# Designing a nanobody against a YqcG toxin domain

The target is the Toxin YqcG C-terminal domain-containing protein from Bacillota.

Target sequence, possibly one domain of the protein: MSVNAKGGSKGGTGVKKPYATSRPSYGKGQVEQVWENAKDPITGKVYDPSGVEITWDPTKPRNGQWDMGHIPGEKYSEMHQLYMDDVITKDEFLQWYRNPDNYRPELPSTNRNHKYE

Starting nanobody, numbered sequentially rather than by an antibody scheme: QVQLVESGGGLVQAGGSLRLSCAASRRTYRFLTMAWFRQAPGKEREFVAKITRGGGITTYGDSVKGRFTISRDNAEYLVYLQMDSLKPEDTAVYYCAANLGSIRGTEESDFAYWGQGTQVTVSS

This is the structural model for those sequences.
Amino acid sequence: MSVNAKGGSKGGTGVKKPYATSRPSYGKGQVEQVWENAKDPITGKVYDPSGVEITWDPTKPRNGQWDMGHIPGEKYSEMHQLYMDDVITKDEFLQWYRNPDNYRPELPSTNRNHKYE
Amino acid sequence: QVQLVESGGGLVQAGGSLRLSCAASRRTYRFLTMAWFRQAPGKEREFVAKITRGGGITTYGDSVKGRFTISRDNAEYLVYLQMDSLKPEDTAVYYCAANLGSIRGTEESDFAYWGQGTQVTVSS
């Protein structure tokens, strides 16, 4: 028997808010827009924050090619907590999560370099 | 529940200075990109300045570059617009605006939250 608390306060009916334990999906076209936003206005190329060029074959899985890196300060855990605390609504949380402006492309190797440095 | 409240508007002589303040809700403040817009009588609302959540990047409208400075006071949950070398053309209602997260644009539609506005009048 699950322990579901019925009659929770505003924004919390029982123990299950949407996305309480899982992340939302990205929005339609969001990944592509993050890529487009990152293009250098002069060269048209996309660069990792370290300055290394990223190339993308969209016919293959994005995983392993580049990551949807968060812009510094755009932490999922913090915005999620605002949502879980009813400081912002589900729609506001999703709008933030699905906003291409909150991401930049990163190479997986860049994350690995920062991790081991 | 993002709430924005402007203050500091008033009457000032041309060539003078004025500082506007925008207070944001404590729980949301550090998640906001914040901006100032202004609207003169009979004109469309105009972008004035924007500051990122961390405060490291600022953007200015062409008409105010070099004269206005946007800044954050994270301890007091405030964003300021320091206006120097004021001209009669700066007379407008000034609006604080914000949205959650990073905001690349400077259009009205990029900002979800707005203050009530504060009047700035620059006399010659």

Every structure and binding effect described here comes from computation, and none has been measured.

1. Problem: What does Leu100→Gln do in the nanobody's CDR3 loop? Solution: Predicted affinity falls sharply. In the starting design, our first baseline, Leu100 rests against the target's Ile88 and Trp96, both hydrophobic. With glutamine, the complex can no longer be modelled reliably, so there are no new contacts to inspect. Glutamine is close to leucine in size but ends in a polar amide, which is probably a poor match for those neighbors. Leu100 stays.

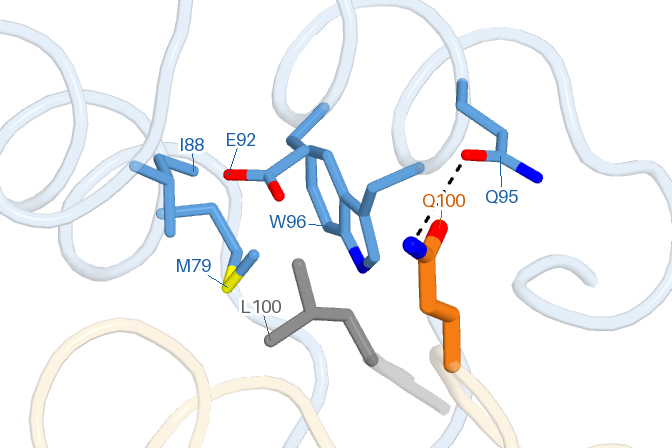
Leu100→Gln near the target's Met79, Ile88, Glu92 and Trp96, with the old side chain in gray, the new one in orange and target residues in blue. Only one of the repeated predictions is pictured each time, with dashes for its possible hydrogen bonds; only those that persist from model to model count as bonds in the text.

2. Problem: How does the nanobody fare with Phe31→Arg/Arg53→Trp, in CDR1 and CDR2? Solution: This candidate is a much poorer predicted binder and is set aside. Baseline Phe31 lies against the target's Glu78, Met79 and Leu82, while Arg53 forms a salt bridge with target Glu74 and a hydrogen bond to the backbone of Gly73. No trustworthy arrangement emerges for the candidate. It puts a charge beside a largely nonpolar patch and also removes a charge that paired with a glutamate. Either substitution could be responsible, or both.

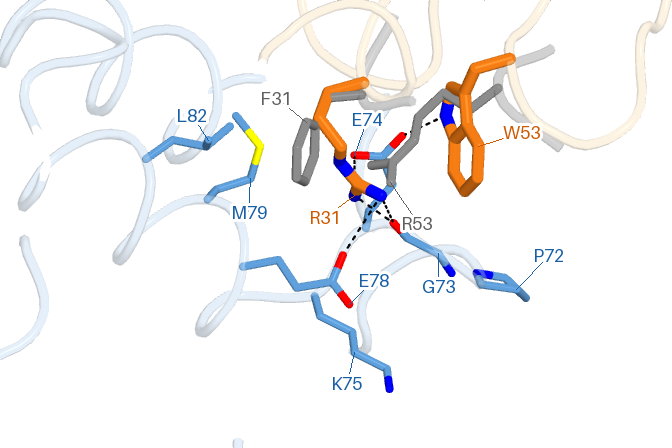
Phe31→Arg/Arg53→Trp, with the target's Gly73, Glu74, Glu78, Met79 and Leu82.

3. Problem: What comes of Arg27→Leu in CDR1 together with Ser102→Gln in CDR3? Solution: The pair is predicted to be tolerated, with no real gain. Leu27 leans on the target's Val87 just as Arg27 did, which suggests that this contact needs only a stretch of hydrocarbon. Gln102 keeps serine's backbone hydrogen bonds to target Glu74 and Asn102, still bonds to Glu74 through its side chain, and reaches Ile71. The nanobody's Arg53 also picks up a salt bridge with target Glu78. The added contacts bring no net advantage, so the baseline is unchanged.

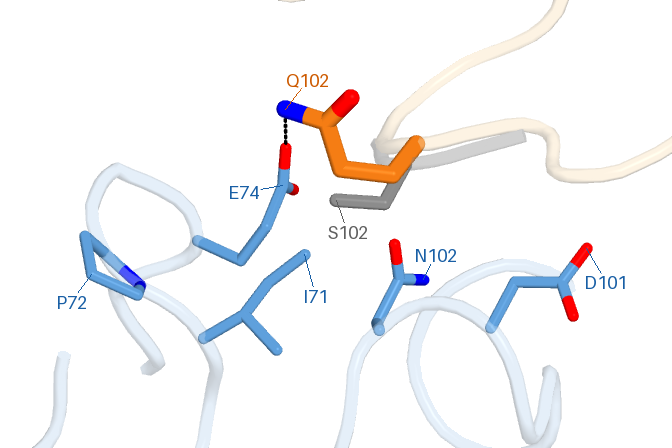
Ser102→Gln, with the target's Ile71, Glu74, Asp101 and Asn102.

4. Problem: What is the effect of Leu100→Arg in CDR3? Solution: It is expected to hurt badly. Leucine's fit against the target's Ile88 and Trp96 gives way to a complex too uncertain to interpret. Target Glu92 is nearby and might look like a partner for arginine, but any such attraction does not rescue the model. The likely difficulty is that a charged group sheds its water only at great cost, which a hydrophobic surface cannot repay. The candidate is dropped.

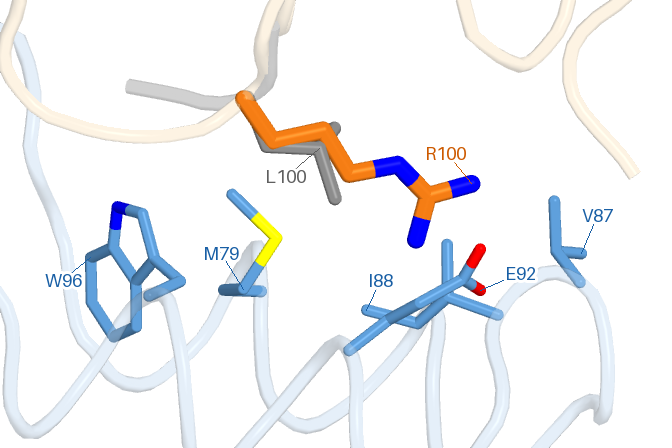
Leu100→Arg laid onto the earlier design's pose, near the target's Met79, Ile88, Glu92 and Trp96.

5. Problem: And what about Leu100→Tyr at the same position? Solution: This substitution is predicted to be severely damaging, and leucine is retained. Once again the nanobody has no dependable placement on the target. Tyrosine's ring could in principle sit well beside the target's Ile88 and Trp96, but it carries a hydroxyl that needs water or a hydrogen-bond partner. That polar tip may be hard to accommodate here, although without a usable structure this remains a guess.

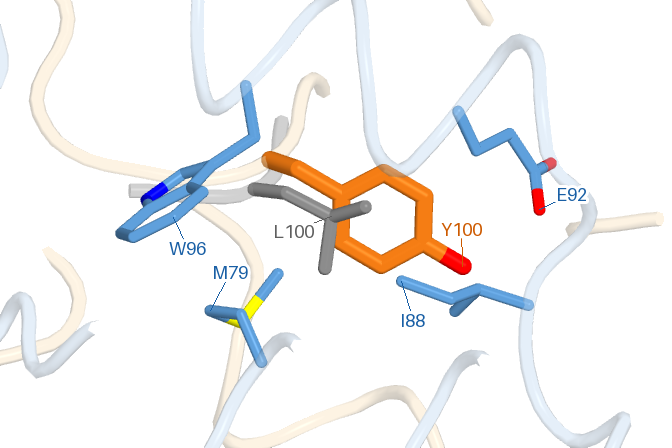
Leu100→Tyr, with the target's Met79, Ile88, Glu92 and Trp96.

6. Problem: How does Leu100→Ser, with its smaller side chain, compare? Solution: It is expected to reduce affinity greatly, so the baseline holds. The model again fails to settle on a convincing complex. Serine is short and polar, and would probably leave bare the surface of target Ile88 and Trp96 that leucine covers. The replacements so far differ widely in size, yet all bring a polar or charged group, which points to a need for nonpolar character at nanobody position 100.

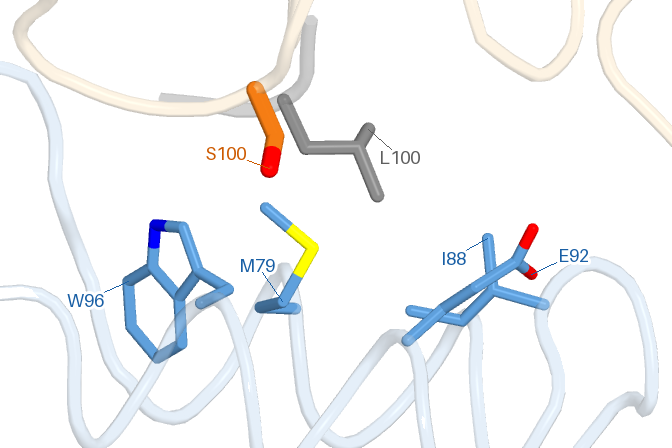
Leu100→Ser laid onto the earlier design's pose, near the target's Met79, Ile88, Glu92 and Trp96.

7. Problem: What happens with Gly54→Ser in CDR2 and Glu107→Gly in CDR3? Solution: The candidate is a better predicted binder and becomes the baseline. Neither position makes lasting contact with the target before or after, so the contacts do not explain the gain. Trading a glycine in or out alters the shapes a loop can adopt, and losing a glutamate makes the nanobody less negative opposite an acidic site. Both are possible reasons, and this comparison cannot assign the credit to either substitution.

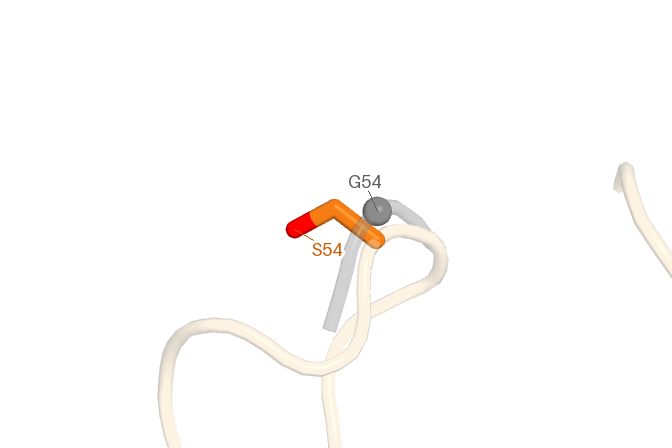
Gly54→Ser, with no target residue close enough to be drawn.

8. Problem: What does Asn99→Ile do in the nanobody's CDR3? Solution: Predicted affinity rises, and Ile99 joins Ser54 and Gly107 in the baseline. The old asparagine had no consistent contact with the target, while isoleucine just grazes target Gln95 and the target's own Asn99. Further along the loop, nanobody Ser102 gains a backbone hydrogen bond to that same target asparagine. Since the direct contact is so light, the benefit may be indirect: isoleucine's branched side chain could restrain the backbone and help position its neighbors.

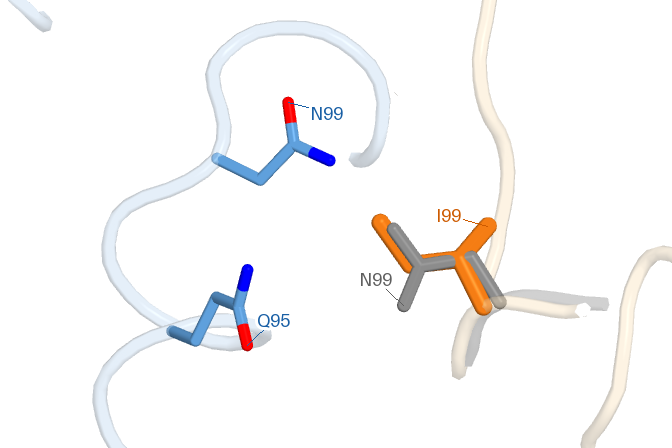
The nanobody's Asn99→Ile, with the target's Gln95 and Asn99.

9. Problem: How does the new baseline respond to Ser102→Tyr in CDR3? Solution: Predicted affinity is essentially unchanged, and serine stays. Tyr102 preserves the backbone hydrogen bonds to target Asn99 and Asn102 but gives up serine's bonds to Glu74. In exchange it lies against target Asp101, and nanobody Leu100 regains a contact with target Trp96 that the current baseline lacks. The losses and gains appear to cancel. This position may accept such different side chains because much of its grip comes from the backbone.

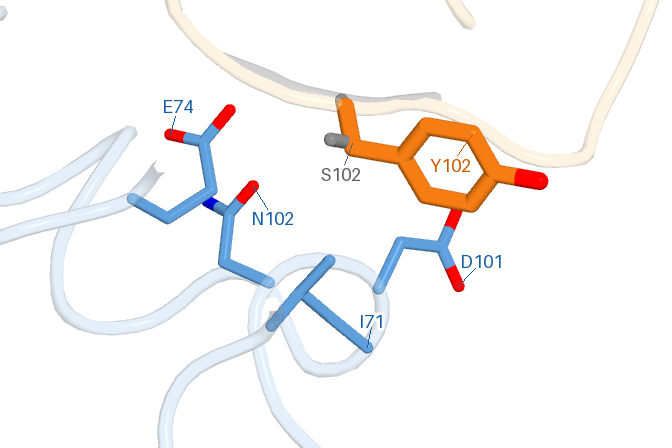
Ser102→Tyr, with the target's Ile71, Glu74, Asp101 and Asn102.

10. Problem: What follows from Phe31→Lys in CDR1? Solution: The substitution is expected to hurt, and it is not kept. Lys31 still touches the target's Met79 and Leu82, as phenylalanine does, and adds a salt bridge with Glu78. Nanobody Arg53 also settles against target Gly73. On paper this looks like progress, but a thin, flexible lysine probably covers the nonpolar patch less well than a broad ring. A salt bridge may offer little in return, especially when nanobody Arg30 already pairs with Glu78.

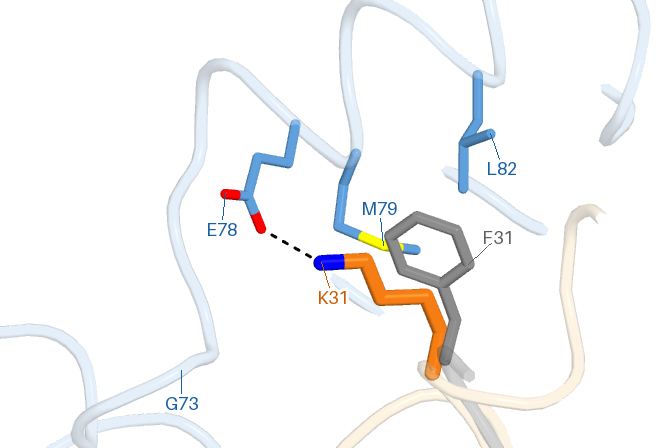
Phe31→Lys, with the target's Gly73, Glu78, Met79 and Leu82.

11. Problem: What if the two are combined as Phe31→Lys/Ser102→Tyr? Solution: The combination is a poorer predicted binder than the baseline and is discarded. Lys31 again reaches the target's Glu78, Met79 and Leu82. Tyr102 now lies against target Ile71 and Glu74, keeping the backbone bonds to Asn99 and Asn102 but not serine's bonds to Glu74. Elsewhere, nanobody Arg27 gains a salt bridge with target Asp85 and Leu100 meets Trp96, while Arg30 loses its salt bridge with Glu78 and Tyr113 its hydrogen bond to Glu92. Given the results for each substitution alone, lysine is the likelier source of the decline.

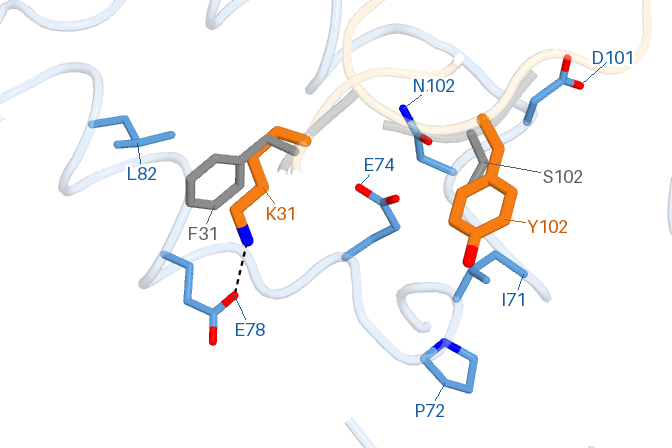
Phe31→Lys/Ser102→Tyr, with the target's Ile71, Glu74, Glu78, Leu82 and Asn102.

12. Problem: What does Gly107→Glu, which restores the original CDR3 residue, change? Solution: It is predicted to be tolerated, with no appreciable effect, and Gly107 remains in the baseline. Neither residue engages the target in a sustained way. This hints that Ser54 mattered more in candidate 7 than the loss of the negative charge did. The inference is tentative, because Ile99 has since arrived in the loop and Ser54 has not been tried as a single substitution.

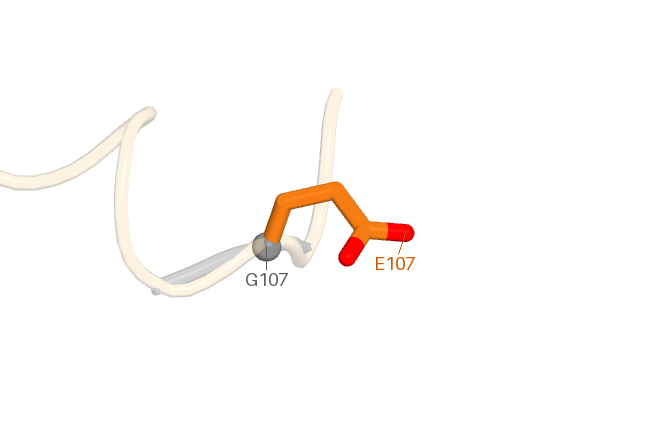
Gly107→Glu, with no target residue close enough to be drawn.

13. Problem: How does Phe31→Lys/Leu100→Phe, spanning CDR1 and CDR3, turn out? Solution: Predicted affinity holds about level, so the baseline is not replaced. Lys31 makes its familiar contacts with the target's Glu78, Met79 and Leu82. Where Leu100 touches target Ile88 and Glu92, Phe100 also reaches Met79 and Trp96, and its backbone hydrogen-bonds to Gln95. Nanobody Val2 gains contact and a backbone bond with target Glu92, Tyr113 moves its hydrogen bond from Glu92 to Gln95, and Ser102 loses its bonds to Glu74. Since Lys31 alone is predicted to be damaging, Phe100 seems to compensate, perhaps by covering more hydrophobic surface. It also suggests that tyrosine's trouble was the hydroxyl rather than the ring, although the backgrounds differ.

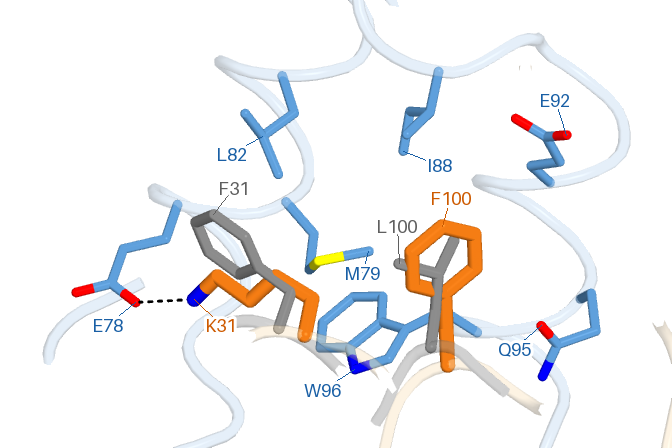
Phe31→Lys/Leu100→Phe, with the target's Glu78, Met79, Leu82, Ile88, Glu92 and Trp96.

14. Problem: What is the result of Thr28→Gly in CDR1? Solution: Predicted affinity drops steeply, and threonine is kept. Thr28 only brushes the target's Val87 and Ile88, yet the glycine version yields no credible complex. So faint a contact hardly accounts for the size of the loss. Glycine gives a backbone much more freedom, and may loosen the loop that presents Arg27, Arg30 and Phe31 to the target.

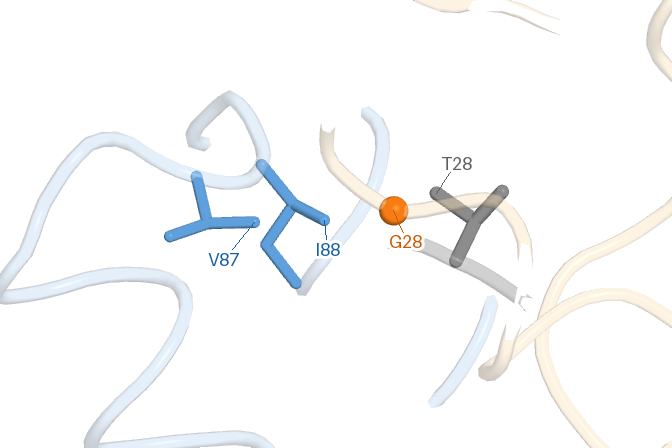
Thr28→Gly, with the target's Val87 and Ile88.

15. Problem: What does Ile99→Asn/Gly101→Leu do in CDR3? Solution: The pair is expected to reduce affinity severely and is not adopted. In the baseline, Ile99 lightly touches the target's Gln95 and Asn99, and Gly101 skims its Glu74, Trp96 and Asn102. The candidate cannot be placed with any certainty. Earlier designs formed a plausible complex with asparagine at nanobody position 99, so suspicion falls mainly on Leu101, though it is not tested alone. There may be no room for its side chain, or the loop may need a bend that only glycine makes easily.

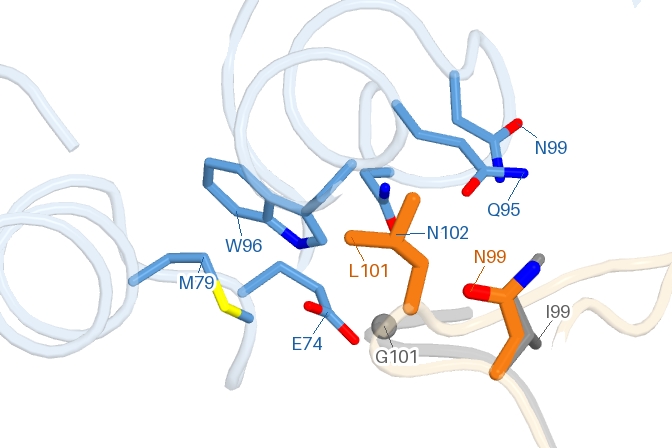
Ile99→Asn/Gly101→Leu laid onto the earlier design's pose, with the target's Glu74, Gln95, Trp96, Asn99 and Asn102.

The best design overall is candidate 8, which carries Gly54→Ser/Asn99→Ile/Glu107→Gly. It is a far better predicted binder than the starting nanobody, although its modelled interface is only moderately certain.

Final sequence: QVQLVESGGGLVQAGGSLRLSCAASRRTYRFLTMAWFRQAPGKEREFVAKITRSGGITTYGDSVKGRFTISRDNAEYLVYLQMDSLKPEDTAVYYCAAILGSIRGTGESDFAYWGQGTQVTVSS

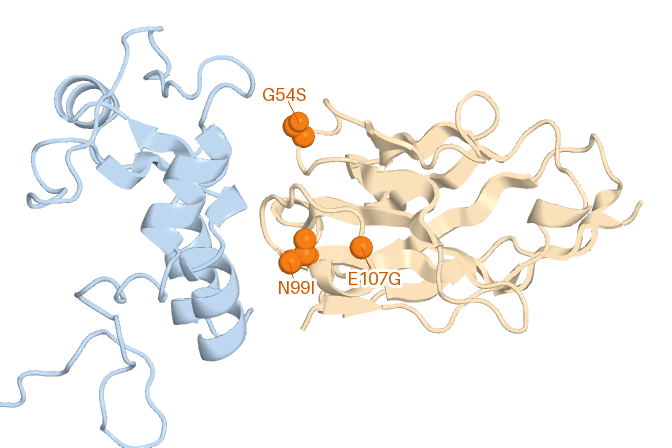
The final complex, with the target in pale blue, the nanobody in pale orange and the side chains that differ from the start as orange spheres.

So what does this target want? The predictions favor nonpolar side chains at two nanobody positions: phenylalanine at 31, against the target's Met79 and Leu82, and leucine at 100, against its Ile88 and Glu92 and near Trp96. Phenylalanine also looks viable at 100, though it appears only alongside Lys31.

Polar contacts surround these anchors in the final model. Nanobody Arg30 pairs with target Glu78, and Arg53 with Glu74. Arg104 hydrogen-bonds to target Asn37 and Asp101, Tyr113 to Glu92, and the backbone of Gln1 to that of Val87. None of these is varied on its own, so their individual worth is unknown. Nanobody position 102 bonds to the target largely through its backbone and accepts serine, glutamine or tyrosine, while position 27 appears to need only a side chain that can rest on target Val87.

The predictions also reward residues that make little or no contact, perhaps because they shape the loops: Ile99, Thr28, probably Gly101 and possibly Ser54. They argue against polar or charged groups at position 100, glycine at 28 and, less certainly, bulk at 101. They also disfavor trading Phe31 for a positive charge, even when it adds a salt bridge.